# A nanobody against the helical face of Alba

The surface this nanobody covered on Alba, an archaeal DNA/RNA-binding protein, was mostly helical. It combined a hydrophobic patch, a stretch of helix bearing both acidic and basic side chains, and a lysine on a nearby loop.

The target sequence was: MAEESQVMIGKKPVMNYVVACLTAFNSGAKRVVVKARGRSISRAVDVVELLRRAFLKDLNIEKIEIGTQEMSSPDRPKTNVSTIEISLTKKE

The starting nanobody was: EVKLVESGGGLVQPGGSLRLSCAASGSISSIVATGWYRQTPGKQRDLVADITFIGIINYGDSVKGRFTISRDNTKNTVYLQMNSLKPEDTAVYYCYGLSYYLRDYWGQGTQVTVSS

Predicted starting complex, target first:
Amino acid sequence: MAEESQVMIGKKPVMNYVVACLTAFNSGAKRVVVKARGRSISRAVDVVELLRRAFLKDLNIEKIEIGTQEMSSPDRPKTNVSTIEISLTKKE
Amino acid sequence: EVKLVESGGGLVQPGGSLRLSCAASGSISSIVATGWYRQTPGKQRDLVADITFIGIINYGDSVKGRFTISRDNTKNTVYLQMNSLKPEDTAVYYCYGLSYYLRDYWGQGTQVTVSS
Repeated sequence: MAEESQVMIGKKPVMNYVVACLTAFNSGAKRVVVKARGRSISRAVDVVELLRRAFLKDLNIEKIEIGTQEMSSPDRPKTNVSTIEISLTKKE
Repeated sequence: EVKLVESGGGLVQPGGSLRLSCAASGSISSIVATGWYRQTPGKQRDLVADITFIGIINYGDSVKGRFTISRDNTKNTVYLQMNSLKPEDTAVYYCYGLSYYLRDYWGQGTQVTVSS
């Protein structure tokens, strides 16, 4: 039973990530951190808003952190990408 | 595009029962939650009950234990069984749908009046 669980938003349907967050809370997580980079940031907000509005009416957005991450790969020059981390808790 | 049509409202005495129906049509596969809100003049719409496509149900505190929401997927219809009705339940009841695009859909509303 994890105190905190992390969900990285990628290219899957937004509902997959909503279910992942729900599963984490149902498994006992006290906090779920939704993370996203670049174009996935909008999707991360969609996931959190769907959770708050439809699935977990008592969801609390504890913290929103934005930033920049340096990204590199063997075949590409280093680039900077925007990031977001949205920390979620349930009201007890 | 989603269309929601309510039925079942009316006048009932305190302690009575009514059953509301909300039939959904159109691009309903995008809908993640369907339910009911109610509104009295001069106030915001308040959640009465909703049900998600995976079966999670929420009730407003004032109706918990008296109202029951259910869904018939073969008819794309959501029902609200309202028992033990009180005068304070008098309101316009709106069917509501939320899509995974975060788009709101509202029915036209049906009046429920609880009066002796």

Residues are numbered sequentially along each chain, without an antibody scheme. At the start, the binder's CDR1 and CDR2 loops covered target Met15 and Phe55, and binder Asp50 formed a salt bridge with target Lys57. CDR3 reached target Met15 and the helix running from Asp46 to Arg53.

Every structure here, and every gain, loss or lack of change, came from computation and was not measured. Each mutant was built on and compared with the reference, meaning the best design up to that point.

## CDR3 and the tip of CDR2

The first mutant changed binder Leu102 to Tyr and was a poorer predicted binder. The leucine, in CDR3, had rested against target Asp46, Glu49 and Leu50. With tyrosine, the complex could not be modelled reliably, so a poor fit for the larger ring was only a possible explanation.

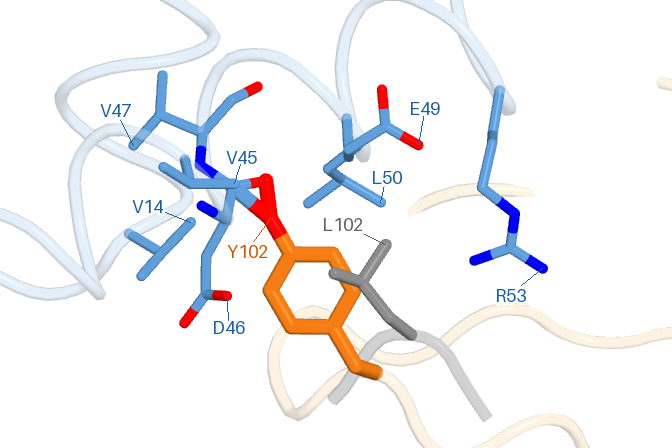
Binder Leu102 to Tyr, with the old side chain in gray, the new one in orange, and target residues including Asp46, Glu49 and Leu50 in blue. In every panel, a dashed line is a polar contact in that particular model; the discussion ignores those that don't recur across predictions.

In CDR2, changing Ile54 to Leu was predicted to be harmless, though no help. Both isomers lay against target Phe55, and exchanging one hydrophobic shape for another apparently added nothing in this setting. The starting design remained the reference.

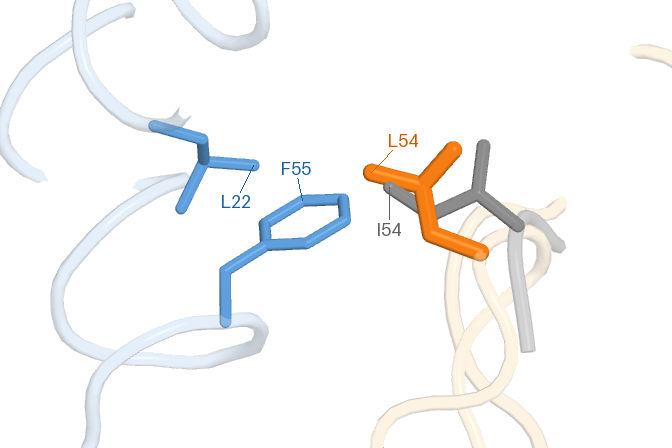
Binder Ile54 to Leu, beside target Leu22 and Phe55.

Substituting Tyr100 to Ile in CDR3 made the modelled interaction stronger. Isoleucine kept the tyrosine's contact with target Met15, while binder Val32 lost its own contact with that methionine. A compact aliphatic group may have suited the site, although the contacts alone did not explain the gain. This mutant became the reference.

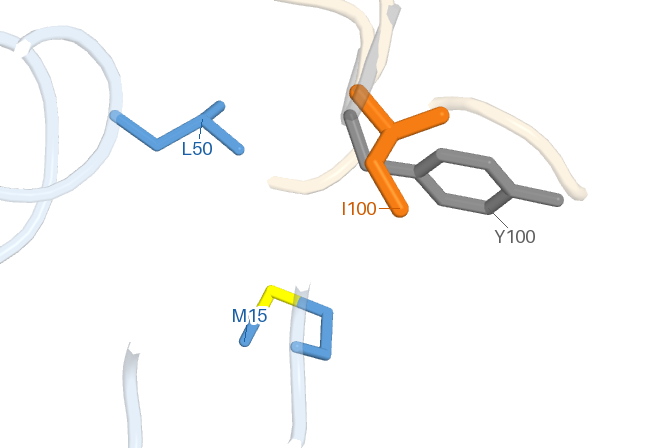
Binder Tyr100 to Ile, with target Met15 and Leu50.

## CDR3 along the charged helix

Binder Asp104 to Asn brought a large predicted loss. The aspartate had formed a salt bridge with target Arg53, and the mutant had no dependable placement on Alba. Since asparagine is nearly the same size but neutral, the missing charge was the likely cause.

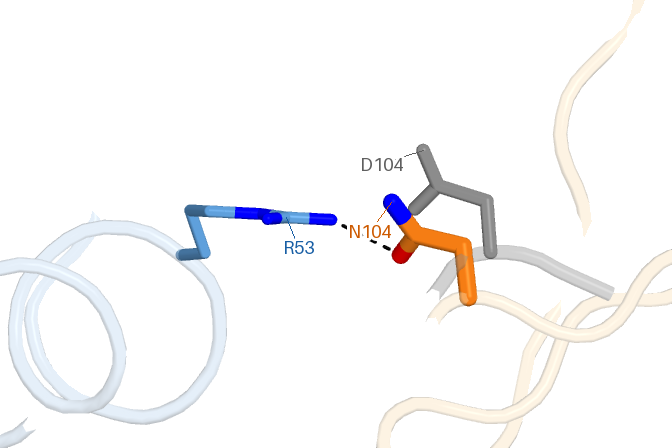
Binder Asp104 to Asn, next to target Arg53.

Binder Leu102 to Tyr, now in the presence of Ile100, was predicted to bind far more weakly. Leucine had still been lying across target Asp46, Glu49 and Leu50, and once again the tyrosine version gave no trustworthy arrangement to inspect.

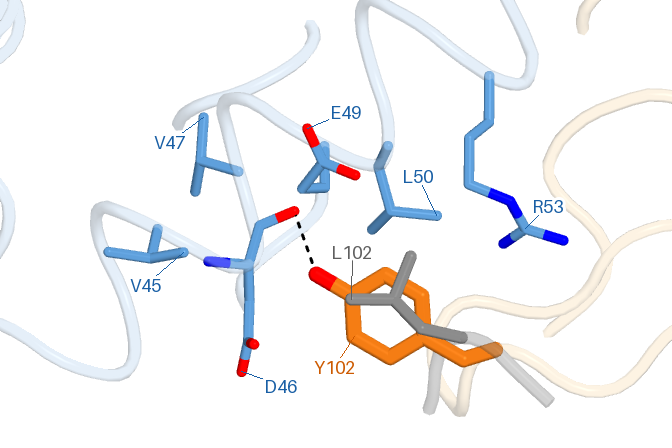
Binder Leu102 to Tyr, among target residues including Asp46, Glu49, Leu50 and Arg53.

With binder Leu102 to Phe, the modelled interaction also became much weaker. What replaced the leucine's contacts along the helix was unclear, because the binding geometry was uncertain. Phenylalanine lacks tyrosine's hydroxyl, however, which suggested that the bulky, flat ring was their shared problem. Leu102 stayed.

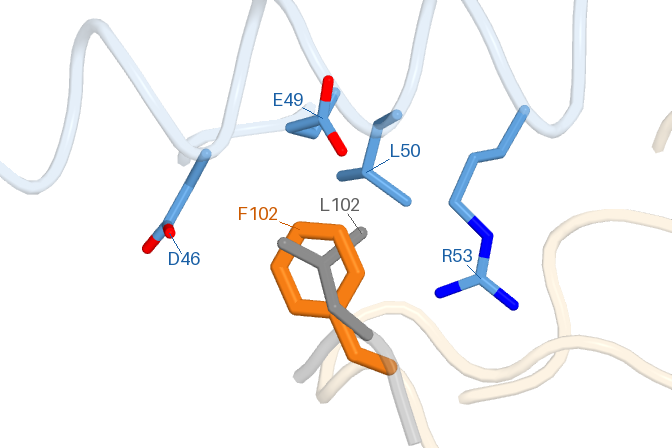
Binder Leu102 to Phe, with target Asp46, Glu49, Leu50 and Arg53.

## Around Lys57 and the hydrophobic patch

Changing Asn58 to Ile in CDR2 was predicted to be very harmful. Asparagine had sat against target Lys57, whereas the mutant could not be positioned with confidence. A nonpolar side chain that branches close to the backbone may have been a poor neighbour for the lysine, or may have disturbed the binder locally.

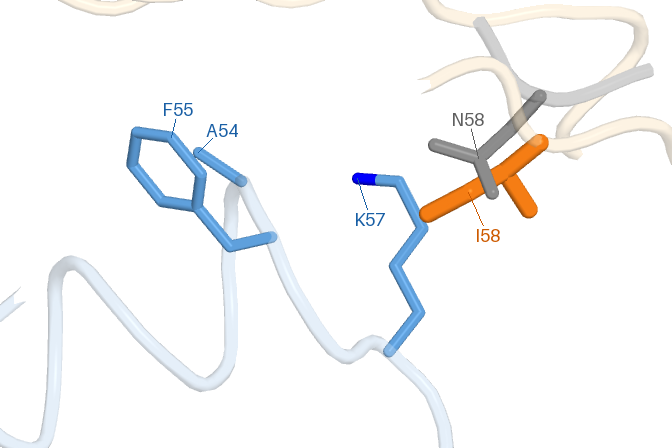
Binder Asn58 to Ile, near target Ala54, Phe55 and Lys57.

Phe53 to Ile, also in CDR2, produced a much better predicted binder. The phenylalanine had contacted target Met15 and Phe55, while isoleucine only grazed Met15. Elsewhere, binder Val32 gained contact with target Phe55, and binder Thr52 with target Ala54. Removing the ring plausibly let these neighbours settle closer, so a residue could touch less and still help. The new reference carried Ile53 and Ile100.

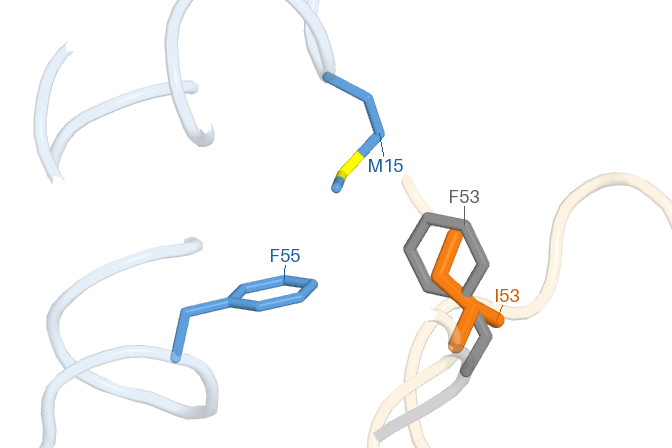
Binder Phe53 to Ile, with target Met15 and Phe55.

A large predicted loss followed the substitution of Ile100 to Pro in CDR3. In this reference the isoleucine leaned on target Val14, and proline made only glancing contact with Val14 and Leu50. Its short ring probably could not reach as far, and its constrained backbone may also have reshaped the loop.

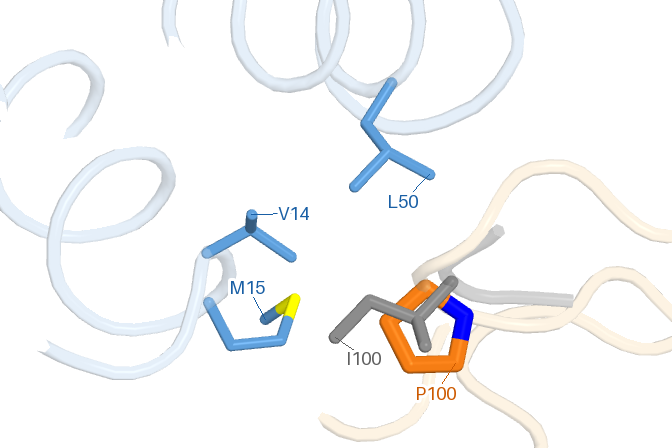
Binder Ile100 to Pro, with target Val14, Met15 and Leu50.

Binder Ile54 to Leu, made on the current reference, gave a predicted gain. Where isoleucine touched target Phe55, leucine reached Met15 and Val19 as well, and binder Ile53 picked up contact with Phe55. The same substitution had been neutral in the starting design. The smaller neighbour at binder position 53 may have made room for it, although position 100 had also changed in between. Leu54 was carried forward in the reference.

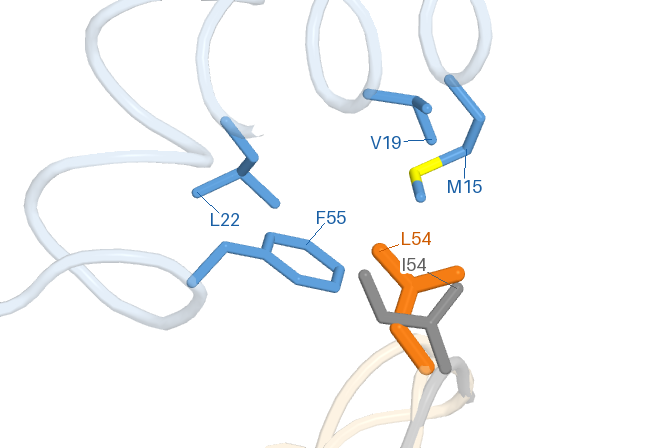
Binder Ile54 to Leu, with target Met15, Val19, Leu22 and Phe55.

Changing binder Asn58 to Tyr left predicted binding about where it was. Tyrosine lay against target Lys57, as asparagine had. This tolerance of a large ring with a polar tip suggested that size alone had not been isoleucine's difficulty here. The reference kept Asn58.

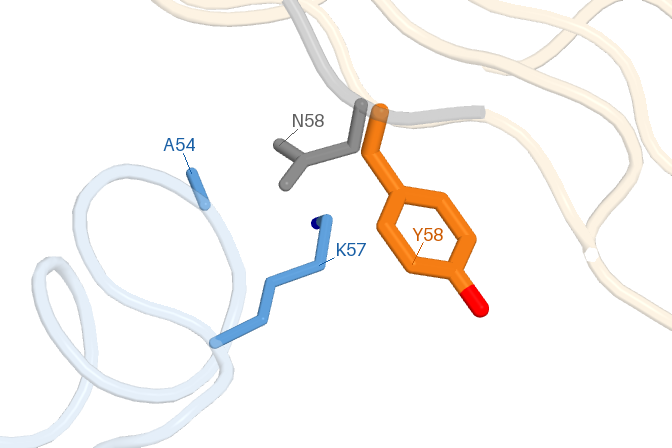
Binder Asn58 to Tyr, beside target Ala54 and Lys57.

## Target Arg53 and the rim of the patch

The mutant with Asp104 to Trp in CDR3 was predicted to bind more weakly. Tryptophan rested against target Arg53, but the salt bridge was gone, as was the hydrogen bond from binder Tyr96 to that arginine. Aromatic rings can pair well with arginine, yet here that contact seemed a poor trade for the polar ones.

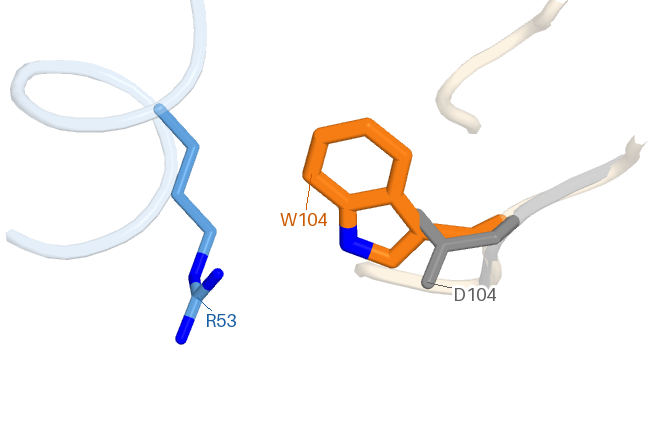
Binder Asp104 to Trp, with target Arg53.

In CDR2, Ile56 to Phe weakened the modelled interaction. Isoleucine had been in contact with target Phe55, but the new ring met target Leu22 instead, and binder Ile53 also came away from Phe55. The larger side chain appeared to loosen the cluster around that phenylalanine, and it was not kept.

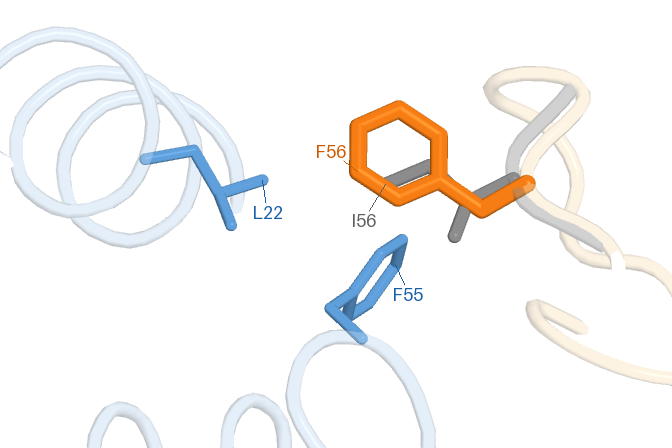
Binder Ile56 to Phe, with target Leu22 and Phe55.

Ile100 to Phe, in CDR3, made a poorer predicted binder. The isoleucine sat against target Met15 in this reference, whereas phenylalanine merely brushed Val14 and Leu50. Taken with tyrosine and proline, this pointed to a preference for a medium-sized, branched aliphatic group at this position.

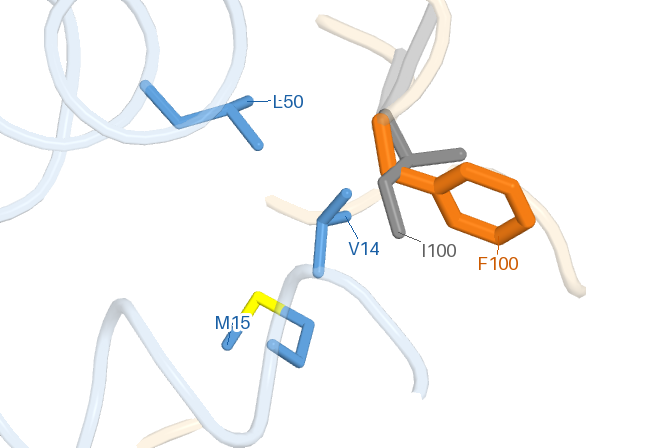
Binder Ile100 to Phe, near target Val14, Met15 and Leu50.

The CDR3 substitution Tyr96 to Asp was predicted to be harmful. Tyrosine had hydrogen-bonded to target Arg53, while aspartate made no lasting contact with Alba. An acid might seem a natural partner for arginine, but this one was probably too short to span the distance.

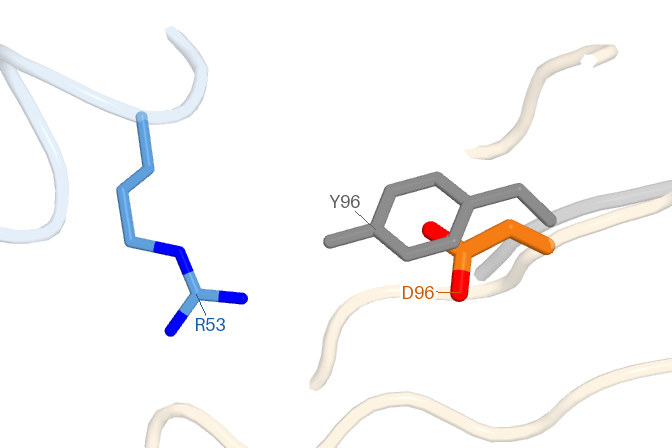
Binder Tyr96 to Asp, with target Arg53.

## The target's basic side chains

Binder Asn58 to Asp was neutral for predicted binding. Aspartate kept the contact with target Lys57 and added a salt bridge to it. The lysine already had a partner in binder Asp50, and the cost of drawing another charge out of water may have cancelled the benefit. The reference was unchanged.

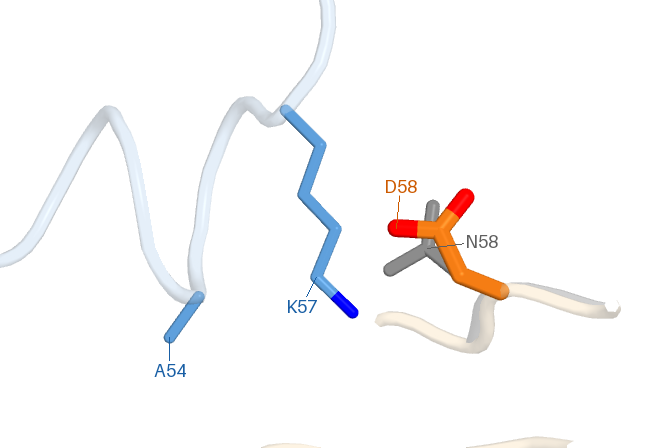
Binder Asn58 to Asp, beside target Ala54 and Lys57.

Changing Leu98 to Ile in CDR3 led to a predicted loss. Isoleucine preserved the leucine's contact with target Arg53 and also reached Ala54, while binder Leu102 came against Arg53. However, binder Tyr96 lost its hydrogen bond to the arginine, and binder Thr52 and Ile56 parted from target Ala54 and Phe55, respectively. Moving the branch point seemed to buy local contact at the expense of the wider fit.

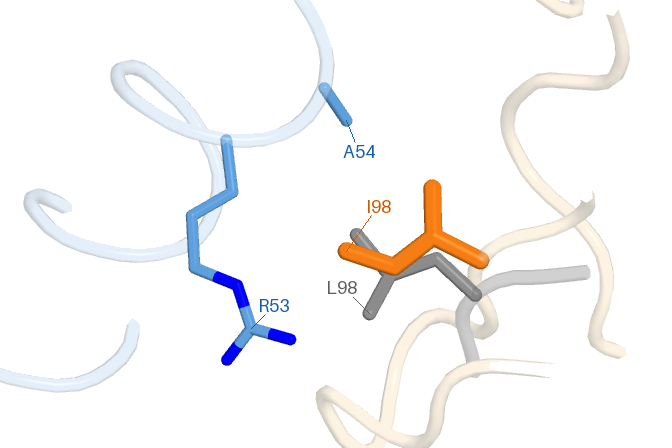
Binder Leu98 to Ile, with target Arg53 and Ala54.

The modelled interaction grew far weaker with binder Leu98 to Gln. Glutamine replaced the leucine's packing against target Arg53 with a hydrogen bond. Meanwhile binder Thr52 lost target Ala54, and binder Ile53 and Ile56 both lost target Phe55. Both substitutions at this position thus disturbed CDR2 contacts, suggesting that leucine helped set how the whole nanobody sat.

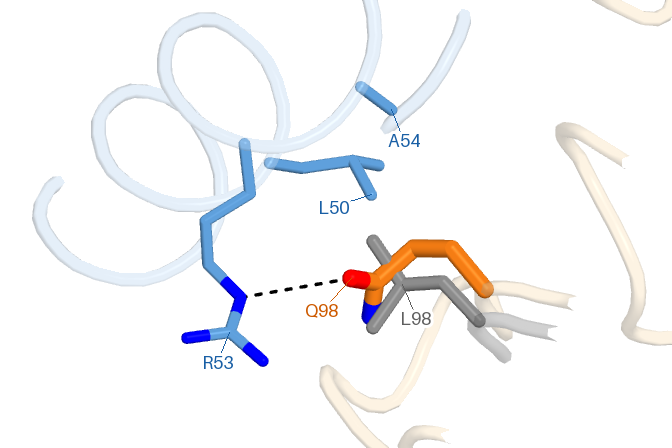
Binder Leu98 to Gln, with target Leu50, Arg53 and Ala54.

Binder Asp104 to Gln yielded a much poorer predicted binder. The salt bridge to target Arg53 gave way to only a faint contact. Like asparagine and tryptophan, glutamine carries no charge, which strengthened the inference that this position needed its carboxylate. The reference kept Asp104.

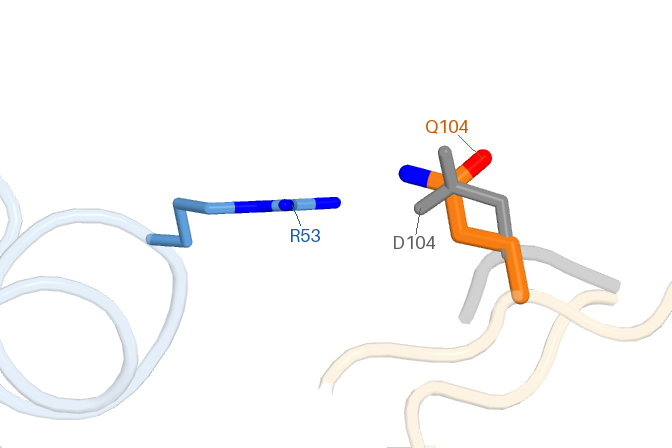
Binder Asp104 to Gln, next to target Arg53.

## The whole interface

The best design overall combined Phe53 to Ile, Ile54 to Leu and Tyr100 to Ile. It was predicted to bind far more tightly than the starting nanobody, and its interface was modelled with confidence.

Its sequence was: EVKLVESGGGLVQPGGSLRLSCAASGSISSIVATGWYRQTPGKQRDLVADITILGIINYGDSVKGRFTISRDNTKNTVYLQMNSLKPEDTAVYYCYGLSIYLRDYWGQGTQVTVSS

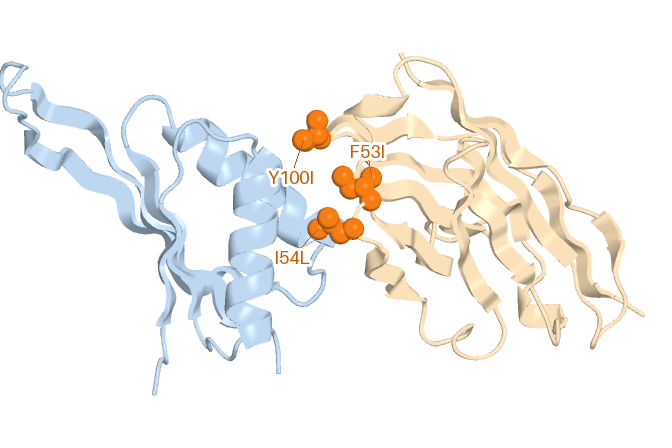
The final complex, with Alba in pale blue, the nanobody in pale orange, and the side chains that differ from the start as orange spheres.

Over the target's hydrophobic patch of Met15, Val19 and Phe55, the predictions favored medium-sized aliphatic side chains: binder Ile53, Leu54, Ile56 and Ile100, alongside Val32. They also favored binder Leu102 against target Asp46, Glu49 and Leu50. Aromatic rings did worse at binder positions 53, 56, 100 and 102, so shape appeared to matter more than hydrophobic bulk.

Around target Arg53, the predictions favored a negative charge from binder Asp104, a long-reaching hydrogen bond from Tyr96, and the particular shape of Leu98. At target Lys57, binder Asp50 supplied a salt bridge and framework Leu47 added packing, though neither was varied. Binder position 58 accepted Asn, Tyr or Asp, each with a polar group, but not Ile.

On these predictions, the things to avoid were removing the charge at binder position 104, shortening Tyr96, placing proline at 100, and crowding the aliphatic sites with rings. The favored designs kept CDR2 close around target Phe55 while CDR3 held its polar contacts with target Arg53.